# Editing an antibody against ribosomal protein uL23

The starting design is an antibody Fv modelled against uL23, an archaeal protein of the large ribosomal subunit.

Target: MEKKARPASVWGAKKSAGRAAGRAETSSSFDPYAVLKAPLSTEKSIRQIEFENKLVFAVDRSATKRDVKRAVEQLFKVKVAAVNIQNAFQGTKRAYVRLASGSLASDVSADLGLI

Starting design: VH: EVQLVESGGGLIQPGGSLRLSCVVSGFTISGNRMSWIRQAPGKGLEWVSVIYKSGTTMYADSVKGRFTISRDSSQNTLYLQMNSLRAEDTAVYYCARVKNYFDAWGQGTLVTVSS VL: DIQMTQSPSPLSASVGDRVTITCQASQDIRSKLNWYQQKPGKAPKLLIHDASKLHAGVPSRFSGSGSGTDFTFTISSLQPEDIATYYCQQYYGFRWTFGGGTKVEIK

Heavy CDR-H2 lies against the target's helical D111 and L112 and reaches across to Y33 and F76. Light CDR-L3 covers the target's K37–P39 strand. Numbering is sequential along each chain.

All structures and binding effects here are model predictions, not experimental findings. Each step edits the parent sequence, the best design so far.

## Step 1

Problem: Heavy Y52 rests against target D111 and L112, light Y92 against A38 and L40, and light G93 grazes K37 and A38. Is predicted binding gained or reduced with heavy Y52F and light Y92R/G93N?

Solution: Sharply reduced. No reliable pose emerges, and no single edit can be blamed.

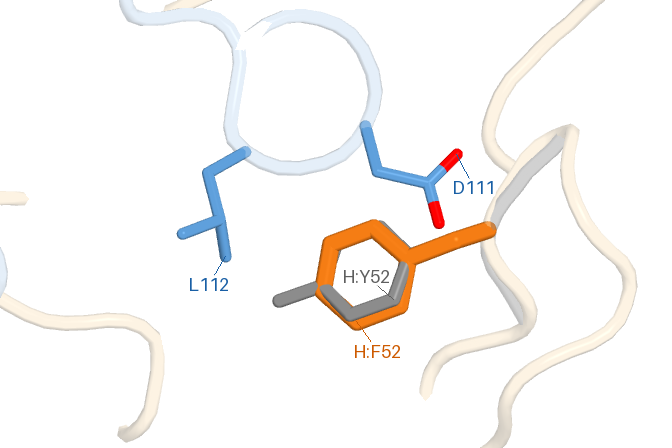
Heavy Y52F overlaid on the parent pose near target D111 and L112, with old side chains gray, new orange and target residues blue. These views use one predicted model apiece and draw its polar contacts as dashes; the text goes by what most predictions agree on, which may be fewer bonds.

## Step 2

Problem: Heavy Y52, in CDR-H2, touches target D111 and L112. What is the predicted outcome of Y52L alone?

Solution: Improved binding, so Y52L joins the parent sequence. Leucine touches only D111, while heavy M58 loses target F76 and light R95 loses its salt bridge to target D31. These contacts don't explain the gain.

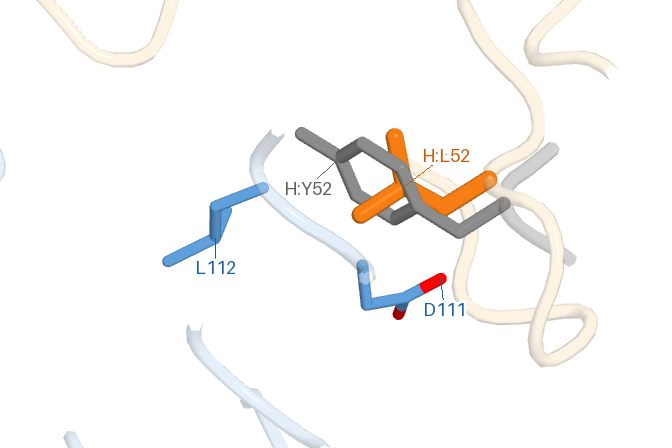
Heavy Y52L beside target D111 and L112.

## Step 3

Problem: Heavy L52 meets target D111, light R95 meets Y33, and light F94 nestles among Y33, L36–P39, F57, F76 and L112. Is predicted binding lost with heavy L52F and light F94S/R95T?

Solution: Yes, it declines steeply, with no dependable pose. Serine may leave that largely hydrophobic patch uncovered, though the edits aren't separated.

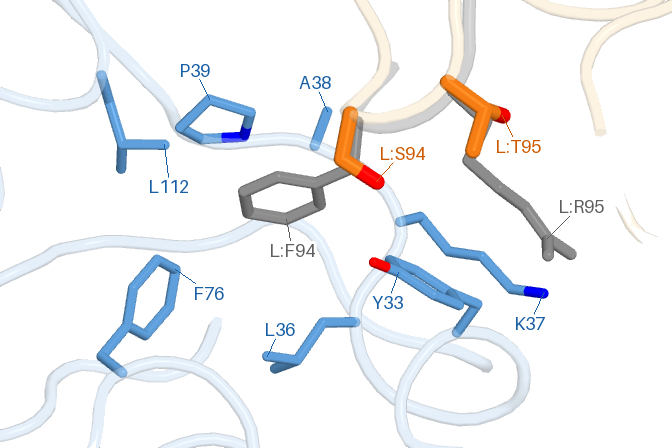
Light F94S/R95T overlaid on the parent pose near target Y33, L36–P39 and F76.

## Step 4

Problem: Heavy T56 brushes target L75 and D111, heavy Y59 has no lasting contact, and light Y92 covers A38 and L40. Is the modelled interaction reinforced by heavy T56L/Y59V and light Y92R?

Solution: No, likely badly undermined. The pose moves: heavy L56 meets target F76 and K77, heavy V59 grazes Y33, and light R92 only skims A38–L40. Arginine may suit that nonpolar stretch poorly.

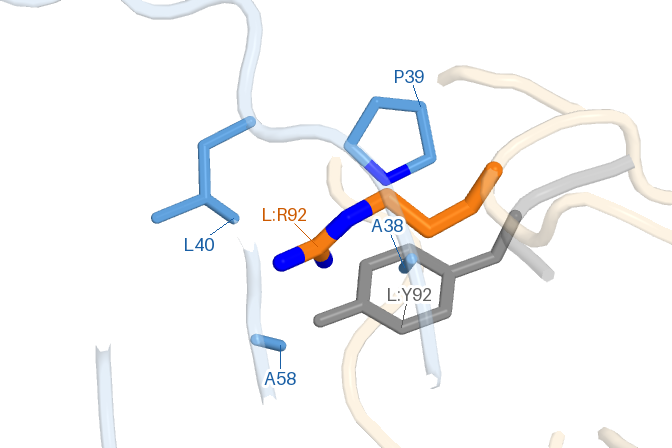
Light Y92R beside target A38, P39, L40 and A58.

## Step 5

Problem: Heavy T56 sits lightly by target L75 and D111, light F94 fills the hydrophobic patch, and light R95 touches Y33. Would heavy T56F and light F94S/R95S make predicted binding worse or better?

Solution: Much worse, and the model cannot place the antibody reliably. F94S is again a suspect, again in company.

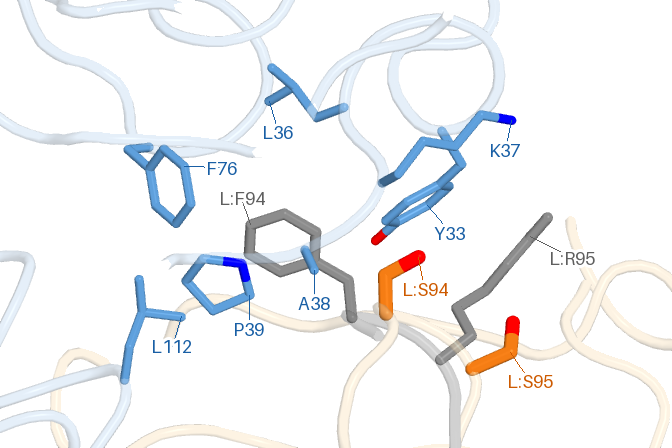
Light F94S/R95S overlaid on the parent pose near target Y33, L36–P39 and F76.

## Step 6

Problem: Heavy R33, in CDR-H1, hydrogen-bonds to target L112's backbone, heavy S54 bonds twice to D111, and light G93 grazes K37 and A38. Would heavy R33T/S54N and light G93S leave predicted binding unaffected?

Solution: No, it would drop sharply, leaving the pose uncertain. Disturbing two hydrogen-bonding residues together is a plausible cause.

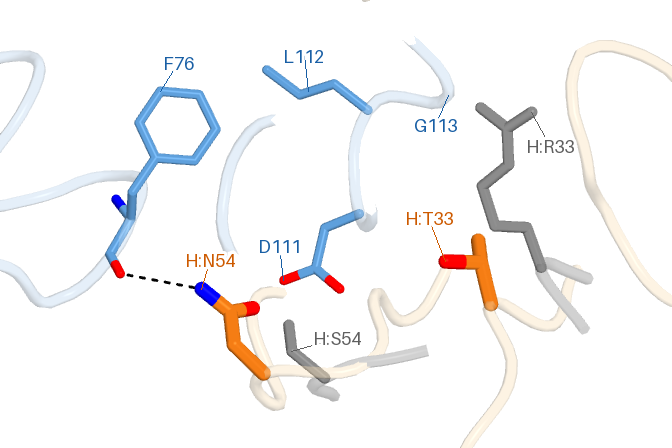
Heavy R33T/S54N near target F76, D111, L112 and G113.

## Step 7

Problem: Heavy K53 hydrogen-bonds to target D111 through its backbone. Is predicted binding gained or reduced with K53L?

Solution: Neither; it's about the same, and the parent sequence stays. Leucine keeps the bond and leans against D111. A backbone bond presumably asks little of the side chain.

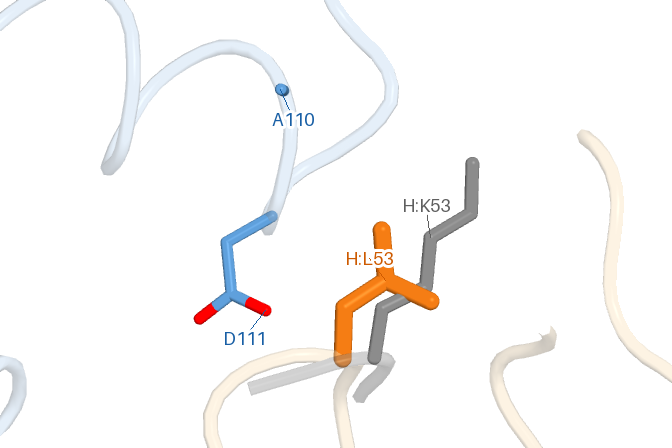
Heavy K53L beside target A110 and D111.

## Step 8

Problem: Heavy M58 lies against target Y33 and L75. What outcome is predicted for M58L?

Solution: Essentially unchanged binding, so the edit is set aside. Leucine keeps Y33 but loses L75, while heavy Y59 gains a backbone hydrogen bond to Y33. Either hydrophobic side chain seems to serve.

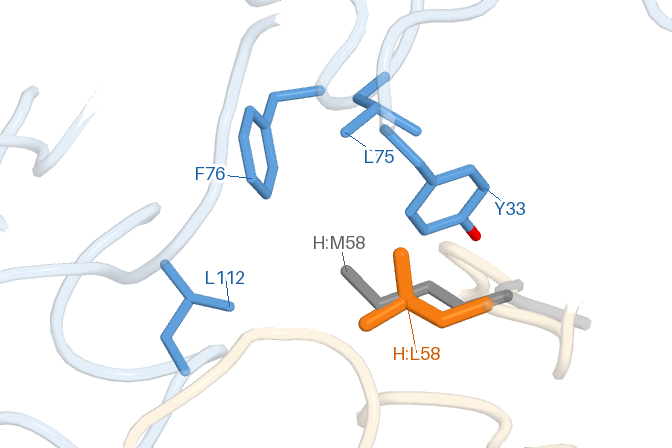
Heavy M58L near target Y33, L75, F76 and L112.

## Step 9

Problem: Light F94 touches target Y33, L36–P39, F57, F76 and L112. Is predicted binding lost with F94R?

Solution: Yes, it falls drastically, and no credible pose remains. This edit acts alone, probably because burying a charge among hydrophobic residues is costly.

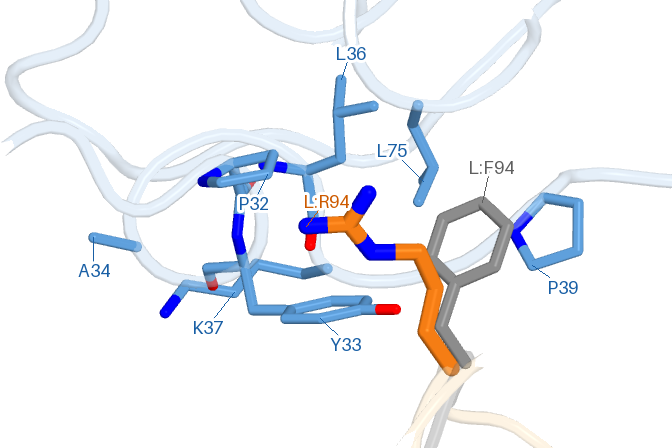
Light F94R overlaid on the parent pose near target Y33, L36, K37, P39 and L75.

## Step 10

Problem: Heavy M58 touches target Y33 and L75, heavy Y59 makes no stable contact, and light R95 touches Y33. Is the modelled interaction reinforced by heavy M58I/Y59F and light R95M?

Solution: No, likely left as is, and the parent sequence stands. Heavy I58 and light M95 both meet target Y33, heavy F59 stays clear, and heavy N100 gains a hydrogen bond to G113's backbone. Light 95 apparently can do without its charge.

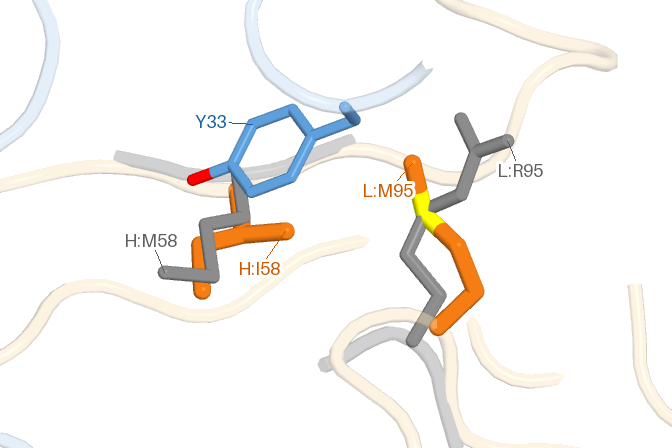
Heavy M58I and light R95M beside target Y33, with the old binder overlaid on the new pose.

## Step 11

Problem: Heavy K53's backbone bonds to target D111, heavy M58 meets Y33 and L75, and light F94 occupies the hydrophobic patch. Would heavy K53L/M58L and light F94L make predicted binding worse or better?

Solution: Better, and all three carry forward. Both heavy positions keep their contacts. Light L94 touches fewer residues but holds target Y33 and forms a backbone-to-backbone hydrogen bond with K37. Y33 also gains a backbone bond from heavy Y59 and contact with heavy K64.

The smaller leucine may let CDR-L3 settle against the strand. Each heavy edit was neutral alone, which hints at F94L without isolating it.

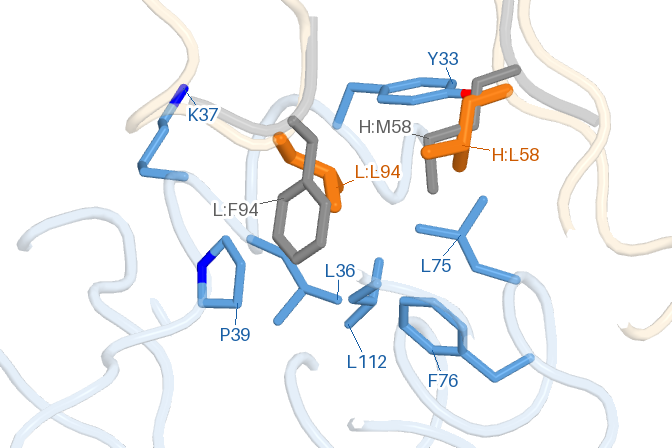
Light F94L and heavy M58L near target Y33, K37, L75 and F76.

## Step 12

Problem: Light R30, in CDR-L1, sits close to another positive charge, target R94. Would R30G leave predicted binding unaffected?

Solution: No, it would rise, and R30G enters the parent sequence. Glycine makes no lasting contact, so the gain probably reflects relief from repulsion.

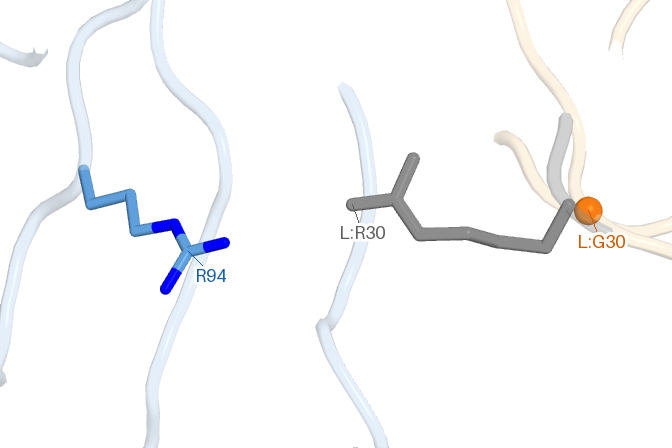
Light R30G near target R94.

## Step 13

Problem: Heavy S54 hydrogen-bonds to target D111 through both backbone and side chain. Is predicted binding gained or reduced with S54V?

Solution: Reduced. Valine keeps the backbone bond and touches D111 but has no hydroxyl. New D111 contacts from heavy L53 and a hydrogen bond from heavy T56 apparently don't compensate.

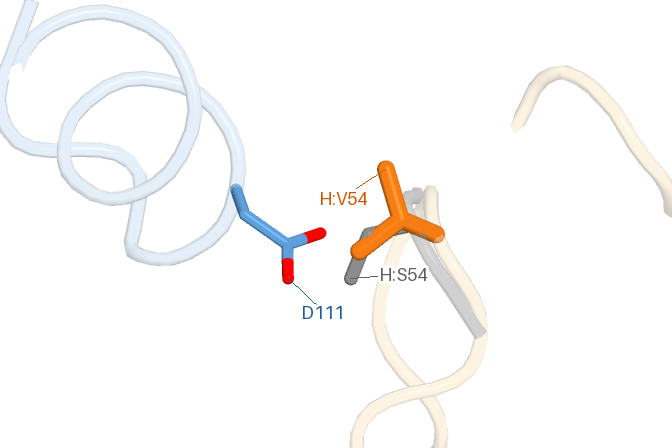
Heavy S54V beside target D111.

## Step 14

Problem: The parent sequence still has heavy S54, doubly bonded to target D111. What is the predicted outcome of S54D?

Solution: Severely impaired binding, without a trustworthy pose. Aspartate likely replaces a hydrogen-bond donor with a charge that repels D111.

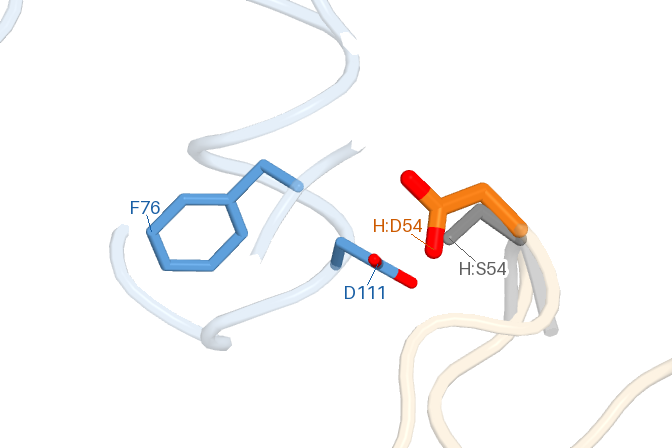
Heavy S54D overlaid on the parent pose near target F76 and D111.

## Step 15

Problem: Heavy L52 rests against target D111. Is predicted binding lost with the reversal L52Y?

Solution: No, it's preserved, though leucine stays. The pose adjusts, tyrosine regains target L112, and heavy R33 bonds to D111's backbone. Leucine's earlier advantage seems to depend on the surrounding sequence.

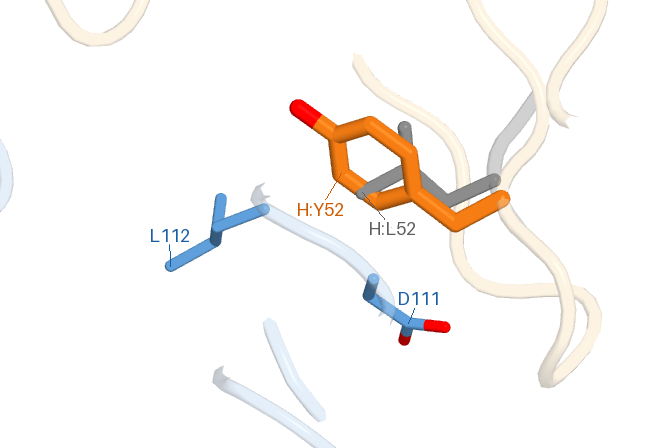
Heavy L52Y beside target D111 and L112.

## Step 16

Problem: Light Y92 covers target A38 and L40, light L94 and R95 touch Y33, and L94's backbone pairs with K37. Is the modelled interaction reinforced by light Y92F/L94Q/R95I?

Solution: No, likely greatly undermined, with no settled pose. Polar glutamine fits the pattern of trouble at light 94, but the other edits may contribute.

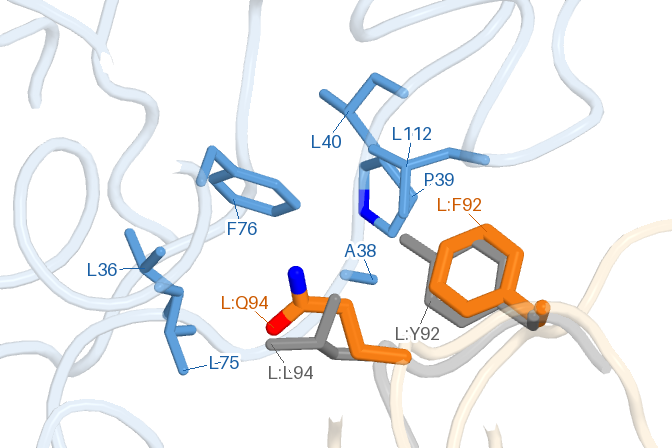
Light Y92F/L94Q overlaid on the parent pose near target L36, A38, P39 and L40.

## Step 17

Problem: Heavy R33 hydrogen-bonds to target L112's backbone. Would R33K make predicted binding worse or better?

Solution: Neither, so arginine remains. Lysine bonds to target D111's backbone instead, light L94 gains L36, and light K32 loses its hydrogen bond to S41. Either long, positive donor seems able to reach this helix end.

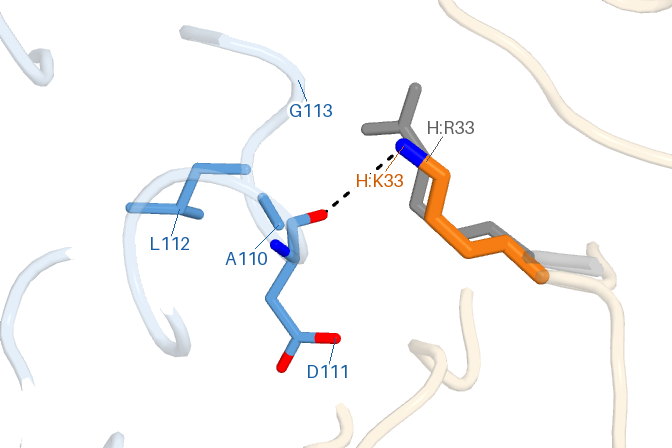
Heavy R33K near target A110, D111, L112 and G113.

## Step 18

Problem: Heavy Y59's backbone hydrogen-bonds to target Y33. Would Y59R leave predicted binding unaffected?

Solution: Yes, essentially, and it isn't adopted. Arginine keeps that bond, touches target Y33 and forms a salt bridge with D31. Heavy K64 loses both those contacts, so the exchange probably cancels out.

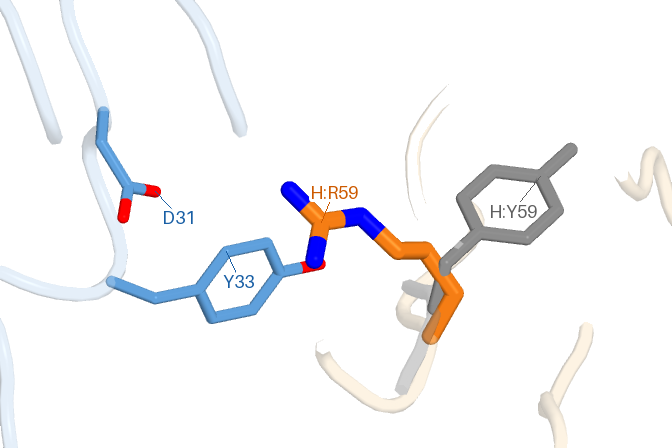
Heavy Y59R beside target D31 and Y33.

## What this target wants

The best design carries heavy Y52L/K53L/M58L and light R30G/F94L. It is predicted to bind far better than the start, with a confidently modelled interface.

Final design: VH: EVQLVESGGGLIQPGGSLRLSCVVSGFTISGNRMSWIRQAPGKGLEWVSVILLSGTTLYADSVKGRFTISRDSSQNTLYLQMNSLRAEDTAVYYCARVKNYFDAWGQGTLVTVSS VL: DIQMTQSPSPLSASVGDRVTITCQASQDIGSKLNWYQQKPGKAPKLLIHDASKLHAGVPSRFSGSGSGTDFTFTISSLQPEDIATYYCQQYYGLRWTFGGGTKVEIK

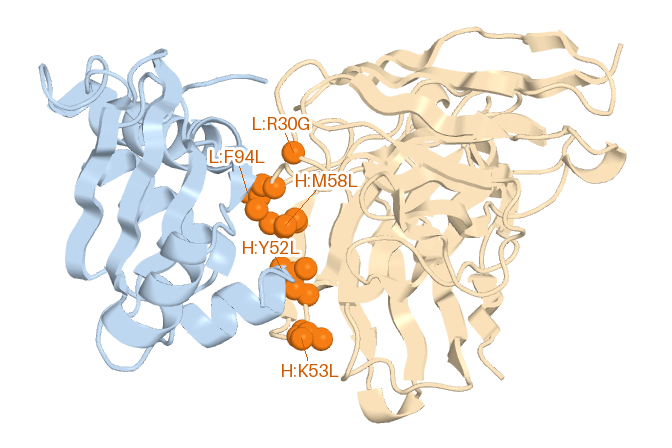
The final complex, with the target pale blue, the binder pale orange and changed side chains as orange spheres.

Around target D111 and L112, the predictions favor serine at heavy 54, where valine loses ground and aspartate loses far more. Arginine or lysine works at heavy 33, and leucine or tyrosine at heavy 52. Heavy 53 contributes mainly through its backbone.

Around target Y33, they favor hydrophobic side chains at heavy 58 and light 94, with leucine at both in the best design. Avoid arginine at light 94; serine and glutamine there also appear only in much poorer variants. Light Y92 is worth keeping over target A38 and L40, although it was never edited alone.

At the edges, the predictions favor removing the positive charge facing target R94, while moving the salt bridge to target D31 from heavy 64 to heavy 59 brings no gain.